# Designing an antibody Fv against a Helicobacter tetratricopeptide repeat protein

The target is a tetratricopeptide repeat protein from an unclassified Helicobacter, possibly a single domain of it: MDKHLLASIYDIKGEKEKVVKICRNILDSNPKDKEAEETLRRIATKNIDISELNKDMYNFFIKANSKDELNELERWLIGN

The starting Fv, numbered sequentially along each chain (H: heavy, L: light; target residues have no prefix): VH: EVQLVESGGGLVQPKGSLKLSCAASGFTFSSYEMNWVRQAPGKGLEWVARIDDKSLSYVTYYADSVKDRFTISRDDSQSMLYLQMNNLKTEDTAMYYCVRGLDAYWGQGTSVTVSS VL: DIQMTQSPASLSASVGETVTITCRASGNILYLLAWFQQKQGKSPQLLVYNANNLADGVPSRFSGSGSGTQYSLKINSLQPEDFGSYYCQHVLRAPSTFGGGTKLEIK

Predicted complex (target, then binder):
């Protein structure tokens, strides 16, 4: 699973520590990763942009290529 | 209560070797990144090395000043952190602290003196 | 690599005064900054994490602020037990470097 998408999923679940951990891991390997930087900035300001969160989830749905992936994401979102 | 207890410091000659240990208790050790931080006498704090937790496959990182001479490692089954120090130099003389990741619990430190 | 520049290097102040210590990072550290207090002969202790969160047990006269590349630690109503050295550290990515420190002396 894409690390950026995983960070977005943990962000929606409210698991800020896991988001930070994933983003730091991305930046340790690629210090210029702008998506990880933007994710950390968004979390740190405590002003979560709901449209950005919905956009990340929308992109995950668009990129999912199996019914099992789509069903699993749906169960995860509903179960939260 | 979180506890970190360093040991293994001492007096060693230049180009010698020493292995530091840190015994951890009071938390799930395998879930935390661990660090070594040092402080030369009368000087500031210097980050030395990091080892990630199990979920990030224990990746290691080093300060340039110690790269290729020091090796950080851990044994999650015994809740132990280690620092193998080889080819020691006088500038490695410092108090060495074991530090749990982002929430920064510190041990009491173990003293290393590198002197001819 | 991100370098931390801490100022002032030393500071002398009286009990009851308010002091501010600053750290500048060479690149955006995205609020991933910690402040530590070290009293002579002791291990450092965490005061502030994530730029503005007070660690457990730290008196409310301590506060952290800042964003981007500029961060500050403020101590209101300075007490005798507050003297010692103060350090910032970024924890965005390795190497997780420290500022040079500030020695706070109470008059």
């Amino acid at each position: 699973m894409d690390k950026h998408l995983l960070a977005s999923i943990y962000d929606i679940k409210g698991e800020k520590e896991k988001v930070v951990k994933i983003c730091r891991n991305i930046l340790d390997s690629n210090p210029k990763d702008k998506e990880a930087e933007e994710t950390l900035r968004r979390i740190a300001t405590k002003n979560i942009d709901i449209s950005e969160l919905n956009k990340d989830m929308y992109n995950f749905f668009i990129k999912a290529n199996s019914k099992d992936e789509l069903n699993e994401l749906e169960r995860w979102l509903i179960g939260n | 209560e979180v506890q970190l207890v360093e040991s293994g410091g001492g007096l060693v000659q230049p180009k010698g070797s020493l292995k530091l240990s840190c015994a951890a208790s009071g938390f799930t050790f395998s879930s935390y990144e661990m660090n070594w931080v040092r402080q030369a006498p009368g000087k500031g704090l210097e980050w030395v090395a990091r080892i990630d937790d199990k979920s990030l496959s224990y990746v290691t990182y080093y300060a340039d000043s110690v790269k290729d001479r020091f090796t950080i490692s851990r044994d999650d089954s015994q809740s132990m952190l280690y620092l193998q120090m080889n080819n020691l130099k006088t500038e490695d003389t410092a108090m060495y602290y074991c530090v749990r990741g982002l929430d920064a619990y510190w041990g009491q430190g173990t003293s290393v003196t590198v002197s001819s | 690599d991100i370098q931390m520049t801490q100022s002032p290097a030393s500071l002398s102040a009286s009990v009851g005064e308010t002091v501010t210590i600053t750290c500048r990072a060479s690149g955006n550290i995205l609020y991933l900054l910690a402040w530590f207090q070290q009293k002579q002969g002791k291990s450092p202790q965490l005061l502030v994490y994530n730029a503005n969160n007070l660690a457990d047990g730290v008196p409310s006269r301590f506060s952290g602020s800042g964003s981007g590349t500029q961060y500050s630690l403020k101590i209101n109503s300075l007490q005798p037990e507050d003297f010692g050295s103060y350090y910032c550290q970024h924890v965005l990515r390795a190497p997780s470097t420290f500022g040079g420190g500030t020695k706070l002396e109470i008059k």

The structures and binding effects described here are a model's predictions, not measurements.

## Design 1

H:D53->E in CDR-H2 lengthens a side chain that forms a salt bridge with K21, while L:L92->D in CDR-L3 replaces a leucine resting against L27. Together they are predicted to impair binding severely, and the model cannot place the Fv reliably. A charge beside hydrophobic L27 may be costly, as may altered salt bridge geometry, but the two effects cannot be separated. The starting Fv remains the baseline.

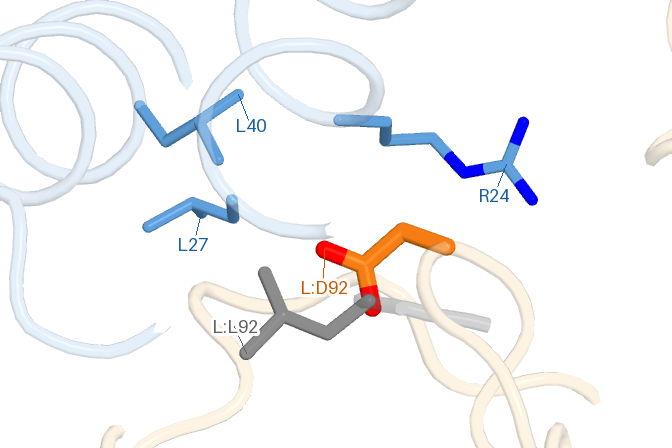
L:L92->D near R24, L27 and L40, overlaid on the earlier pose, with the old side chain gray, the new one orange and target residues blue. In every panel, a dashed line is a polar contact in that particular model; the description keeps to bonds found in a majority of the models.

## Design 2

H:D53->S removes the charge facing K21, and L:V91->T alters a CDR-L3 residue whose backbone hydrogen-bonds to R24. The pair is expected to hurt and is dropped. The pose is again uncertain, so the lost salt bridge is only a plausible explanation.

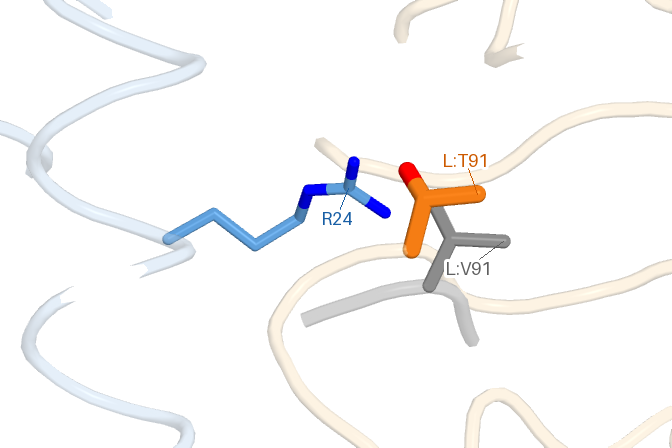
L:V91->T beside R24.

## Design 3

H:L56->Y replaces a CDR-H2 leucine lying against K21 and N25, and L:V91->E puts an acid at the position bonded to R24. The result is a predicted gain, and this becomes the baseline.

Both positions keep those contacts, but the pose shifts. H:S31 gains a backbone hydrogen bond to K21, H:L102 meets V20, and H:D103 approaches E17. Meanwhile, H:R50 and H:Y61 let go of D28, and H:S55 releases K21. The benefit may come from this reseating and cannot be assigned to either substitution.

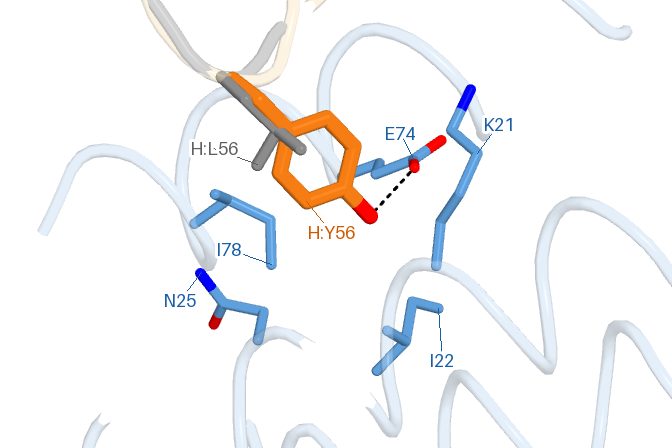
H:L56->Y among K21, I22, N25, E74 and I78, with the old binder overlaid on the new pose.

## Design 4

H:D53->S now appears alone, removing the aspartate paired with K21. It is predicted to be damaging, and the baseline stands. Serine hardly reaches the lysine and cannot balance its charge, which suggests that the salt bridge matters.

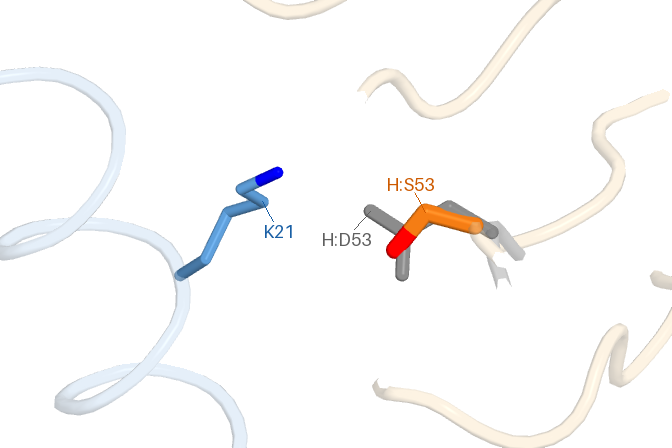
H:D53->S beside K21.

## Design 5

H:D103->Y in CDR-H3 replaces an aspartate pressed against the similarly charged E17. The substitution is expected to help and is carried forward. Tyrosine lies along K16 and E17, probably relieving repulsion while covering the nonpolar parts of their side chains.

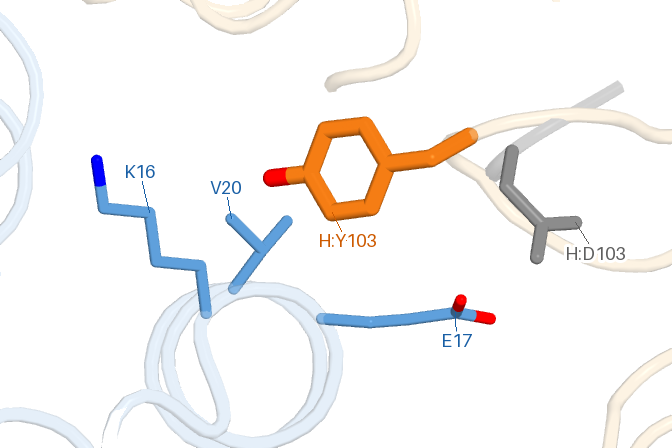
H:D103->Y near K16, E17 and V20.

## Design 6

H:Y56->F removes the hydroxyl from a ring that, in the current baseline, contacts K21, N25 and I78 and hydrogen-bonds to E74 and the I22 backbone. H:Y103->S removes the ring against K16 and E17. This combination gives a predicted loss, so both tyrosines stay.

H:F56 still sits against K21, I22 and N25 but makes neither hydrogen bond, and H:S103 has no lasting contact. Either deficit could be responsible.

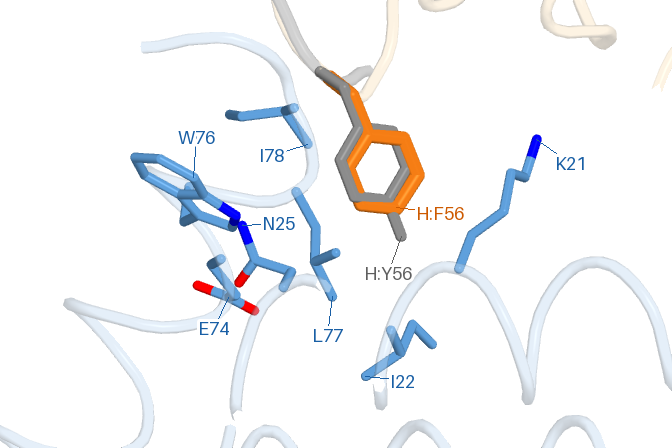
H:Y56->F surrounded by K21, I22, N25, E74 and I78.

## Design 7

L:L30->W enlarges a CDR-L1 residue that touches E37 and L40. It is predicted to impair binding and is rejected. Tryptophan keeps E37 but trades L40 for L27, suggesting that the bulky ring fits this spot less well than leucine.

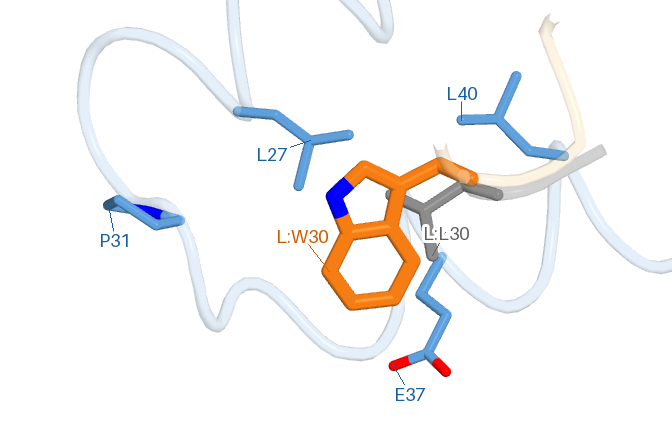
L:L30->W near L27, P31, E37 and L40.

## Design 8

L:L32->I, also in CDR-L1, changes the branching of a side chain nestled among V20, R24 and L40. This is expected to hurt, and leucine is retained. Isoleucine touches the same residues, so the contacts do not explain the result; a subtle difference in shape might.

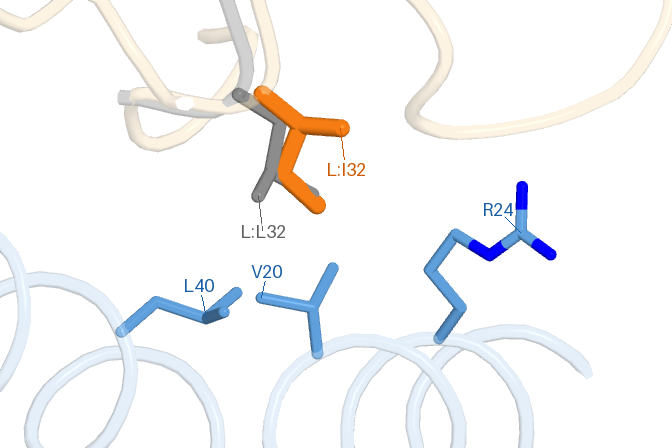
L:L32->I among V20, R24 and L40.

## Design 9

H:S31->D changes a CDR-H1 residue whose backbone bonds to K21, and L:N52->S shortens a CDR-L2 residue bonded to the A44 backbone. The pair is predicted to be advantageous and enters the baseline.

Both hydrogen bonds survive, and H:D31 adds a salt bridge with K67 and a hydrogen bond to N71. These additions offer a likely reason, although neither substitution is tested alone.

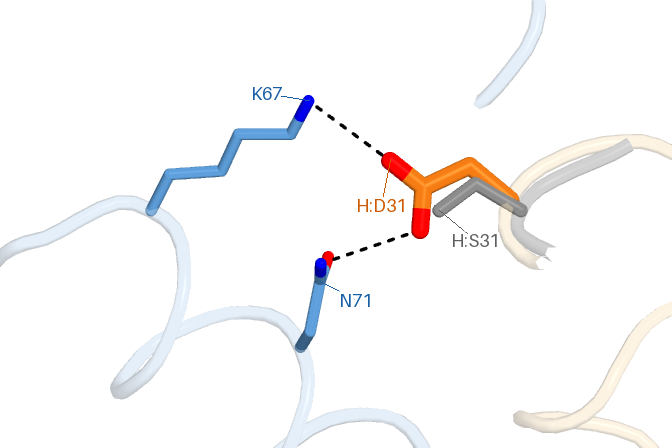
H:S31->D beside K67 and N71.

## Design 10

L:N50->W puts a large ring in CDR-L2 where asparagine touches A44. It is predicted to be tolerated without a clear gain, leaving the baseline unchanged. Tryptophan spreads across K16, E17, V20, I43 and A44, but H:Y103 loses K16 and E17. The rings appear to compete for one surface, so the new packing may merely replace the old.

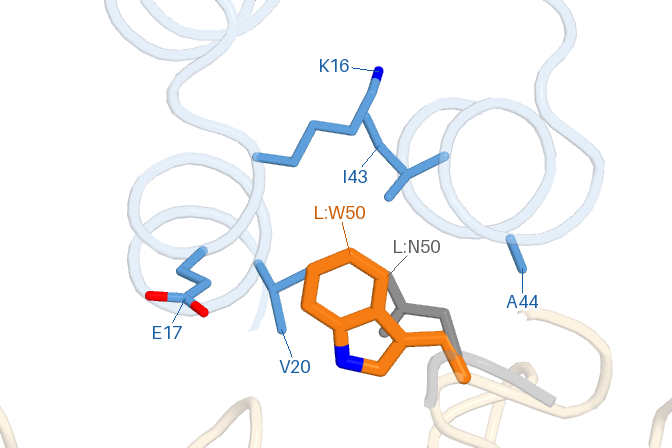
L:N50->W against K16, E17, V20, I43 and A44.

## Design 11

L:N50->W, again replacing the asparagine at A44, is paired with H:R50->Y, which removes a CDR-H2 positive charge near R24. Together they are predicted to improve binding and form the new baseline.

L:W50 covers the same patch as before, while H:Y50 only grazes K21 and R24. H:E33 and H:D52 gain salt bridges with K21, and H:Y32 hydrogen-bonds to E17. H:D31 loses its bond to K21, and H:L102 loses its E17 backbone bond and V20 contact. Since tryptophan alone is neutral, H:R50->Y seems to make the difference in this background, perhaps by removing repulsion and freeing nearby acids to engage K21.

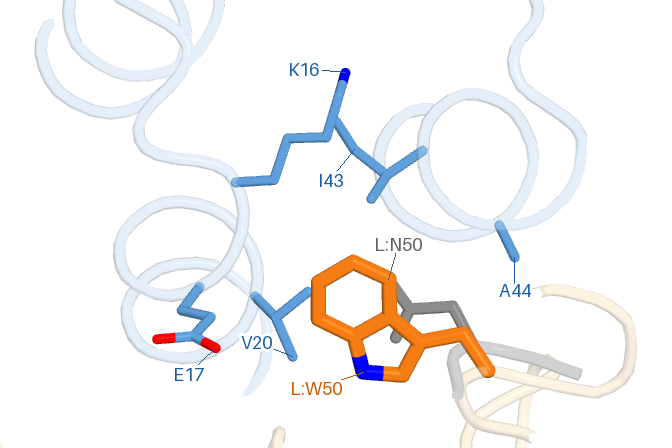
L:N50->W in the double variant, with K16, E17, V20, I43 and A44.

## Design 12

H:S55->P replaces a CDR-H2 serine that now rests against R75. The predicted effect is neutral, and the baseline keeps serine. Proline makes no persistent target contact, implying that this touch contributes little.

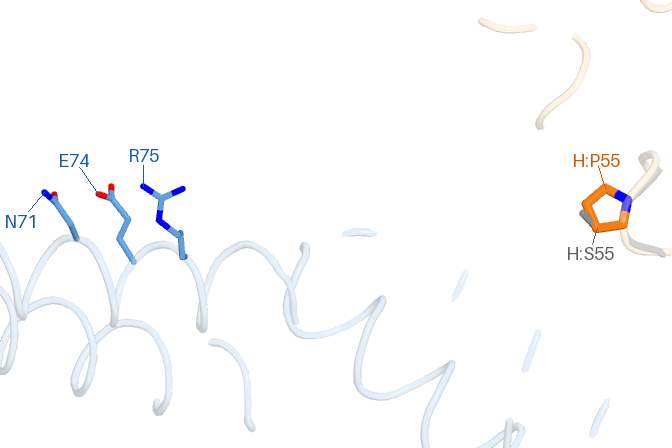
H:S55->P near N71, E74 and R75.

## Design 13

H:E33->Q neutralizes the CDR-H1 glutamate bridging K21 and R24, while H:S57->H enlarges a CDR-H2 residue that just brushes G79. A predicted loss follows, and neither is kept.

H:H57 lies against R75, I78 and G79 and hydrogen-bonds to the R75 and G79 backbones, while H:K54 and H:Y56 also gain bonds. However, H:Q33 scarcely contacts either basic residue, H:Y32 loses its E17 bond, and H:L102 leaves K21. The central salt bridges probably outweigh the peripheral additions, though histidine's own effect is unknown.

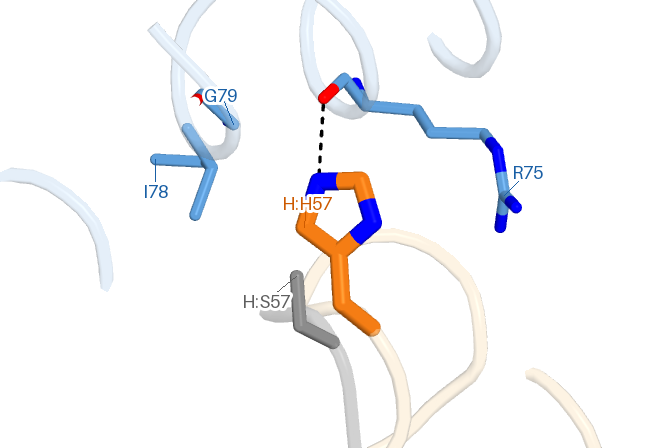
H:S57->H beside R75, I78 and G79.

## Design 14

H:L102->W enlarges a CDR-H3 residue lying against E17 and K21. L:N53->T replaces a CDR-L2 asparagine that hydrogen-bonds to K46 and the A44 backbone. The combination is predicted to be damaging and is set aside.

H:W102 retains only E17, L:T53 makes only faint contact with K46, and the bond from H:Y32 to E17 disappears. New hydrogen bonds from H:Y56 to E74 and the L:L92 backbone to R24 apparently do not compensate. Either substitution could be the cause.

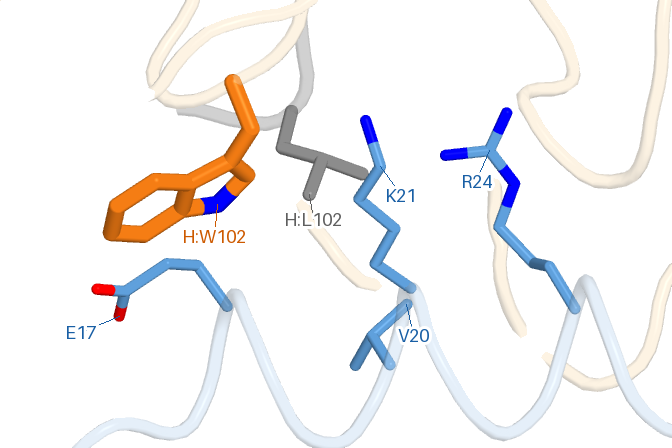
H:L102->W near E17, V20, K21 and R24.

## Design 15

H:S57->T alters the serine at the edge of G79, and H:L102->R puts a positive charge in place of the leucine against E17 and K21. These substitutions are expected to hurt, so the baseline holds.

H:T57 has no stable contact. H:R102 forms a salt bridge and a hydrogen bond with E17, and the L:L92 backbone bonds to R24. Yet arginine also loses the K21 packing and approaches positively charged R24, which may outweigh those gains, though threonine could contribute too.

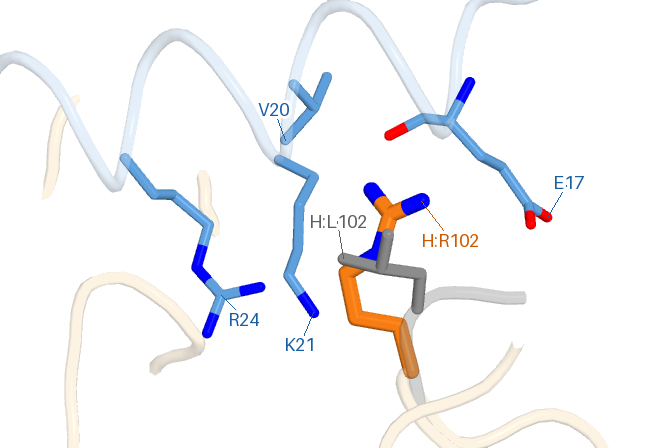
H:L102->R near E17, V20, K21 and R24.

## What the target wants

Design 11 is the best overall, with a confidently modelled interface and a large predicted gain over the start. It carries H:S31->D, H:R50->Y, H:L56->Y, H:D103->Y, L:N50->W, L:N52->S and L:V91->E.

Its sequence is: VH: EVQLVESGGGLVQPKGSLKLSCAASGFTFSDYEMNWVRQAPGKGLEWVAYIDDKSYSYVTYYADSVKDRFTISRDDSQSMLYLQMNNLKTEDTAMYYCVRGLYAYWGQGTSVTVSS VL: DIQMTQSPASLSASVGETVTITCRASGNILYLLAWFQQKQGKSPQLLVYWASNLADGVPSRFSGSGSGTQYSLKINSLQPEDFGSYYCQHELRAPSTFGGGTKLEIK

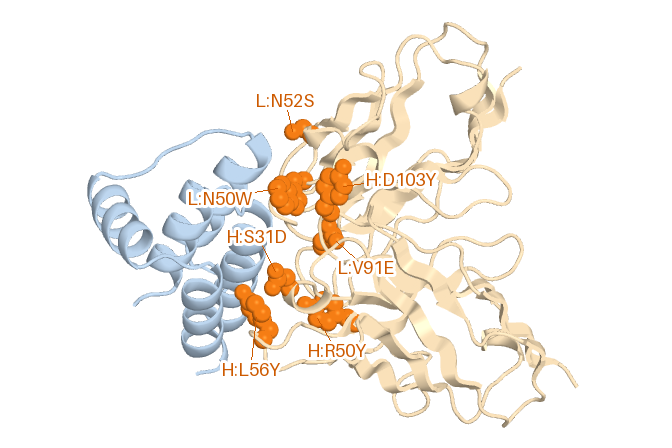
The final complex, with the target pale blue, the binder pale orange and side chains that differ from the start as orange spheres.

The predictions favor acids around K21 and R24: H:E33 pairs with both, while H:D52 and H:D53 engage K21. The backbone of L:E91 also bonds to R24.

Around this charged center, the favored design uses aromatic rings. H:Y56 packs against K21, N25 and I78 and bonds to the I22 backbone, H:Y32 bonds to E17, and L:W50 covers the patch around V20 and I43. L:Y31 lies along R41, A44 and T45, beside the hydrogen bonds of L:N53 to A44 and K46. Leucine is preferred at L:30 and L:32, against L40, and probably at H:102.

The predictions argue against removing the acids facing K21, placing positive charge near R24 or an acid against E17, and crowding the leucine sites. Extra contacts appear to offer little when they displace existing ones.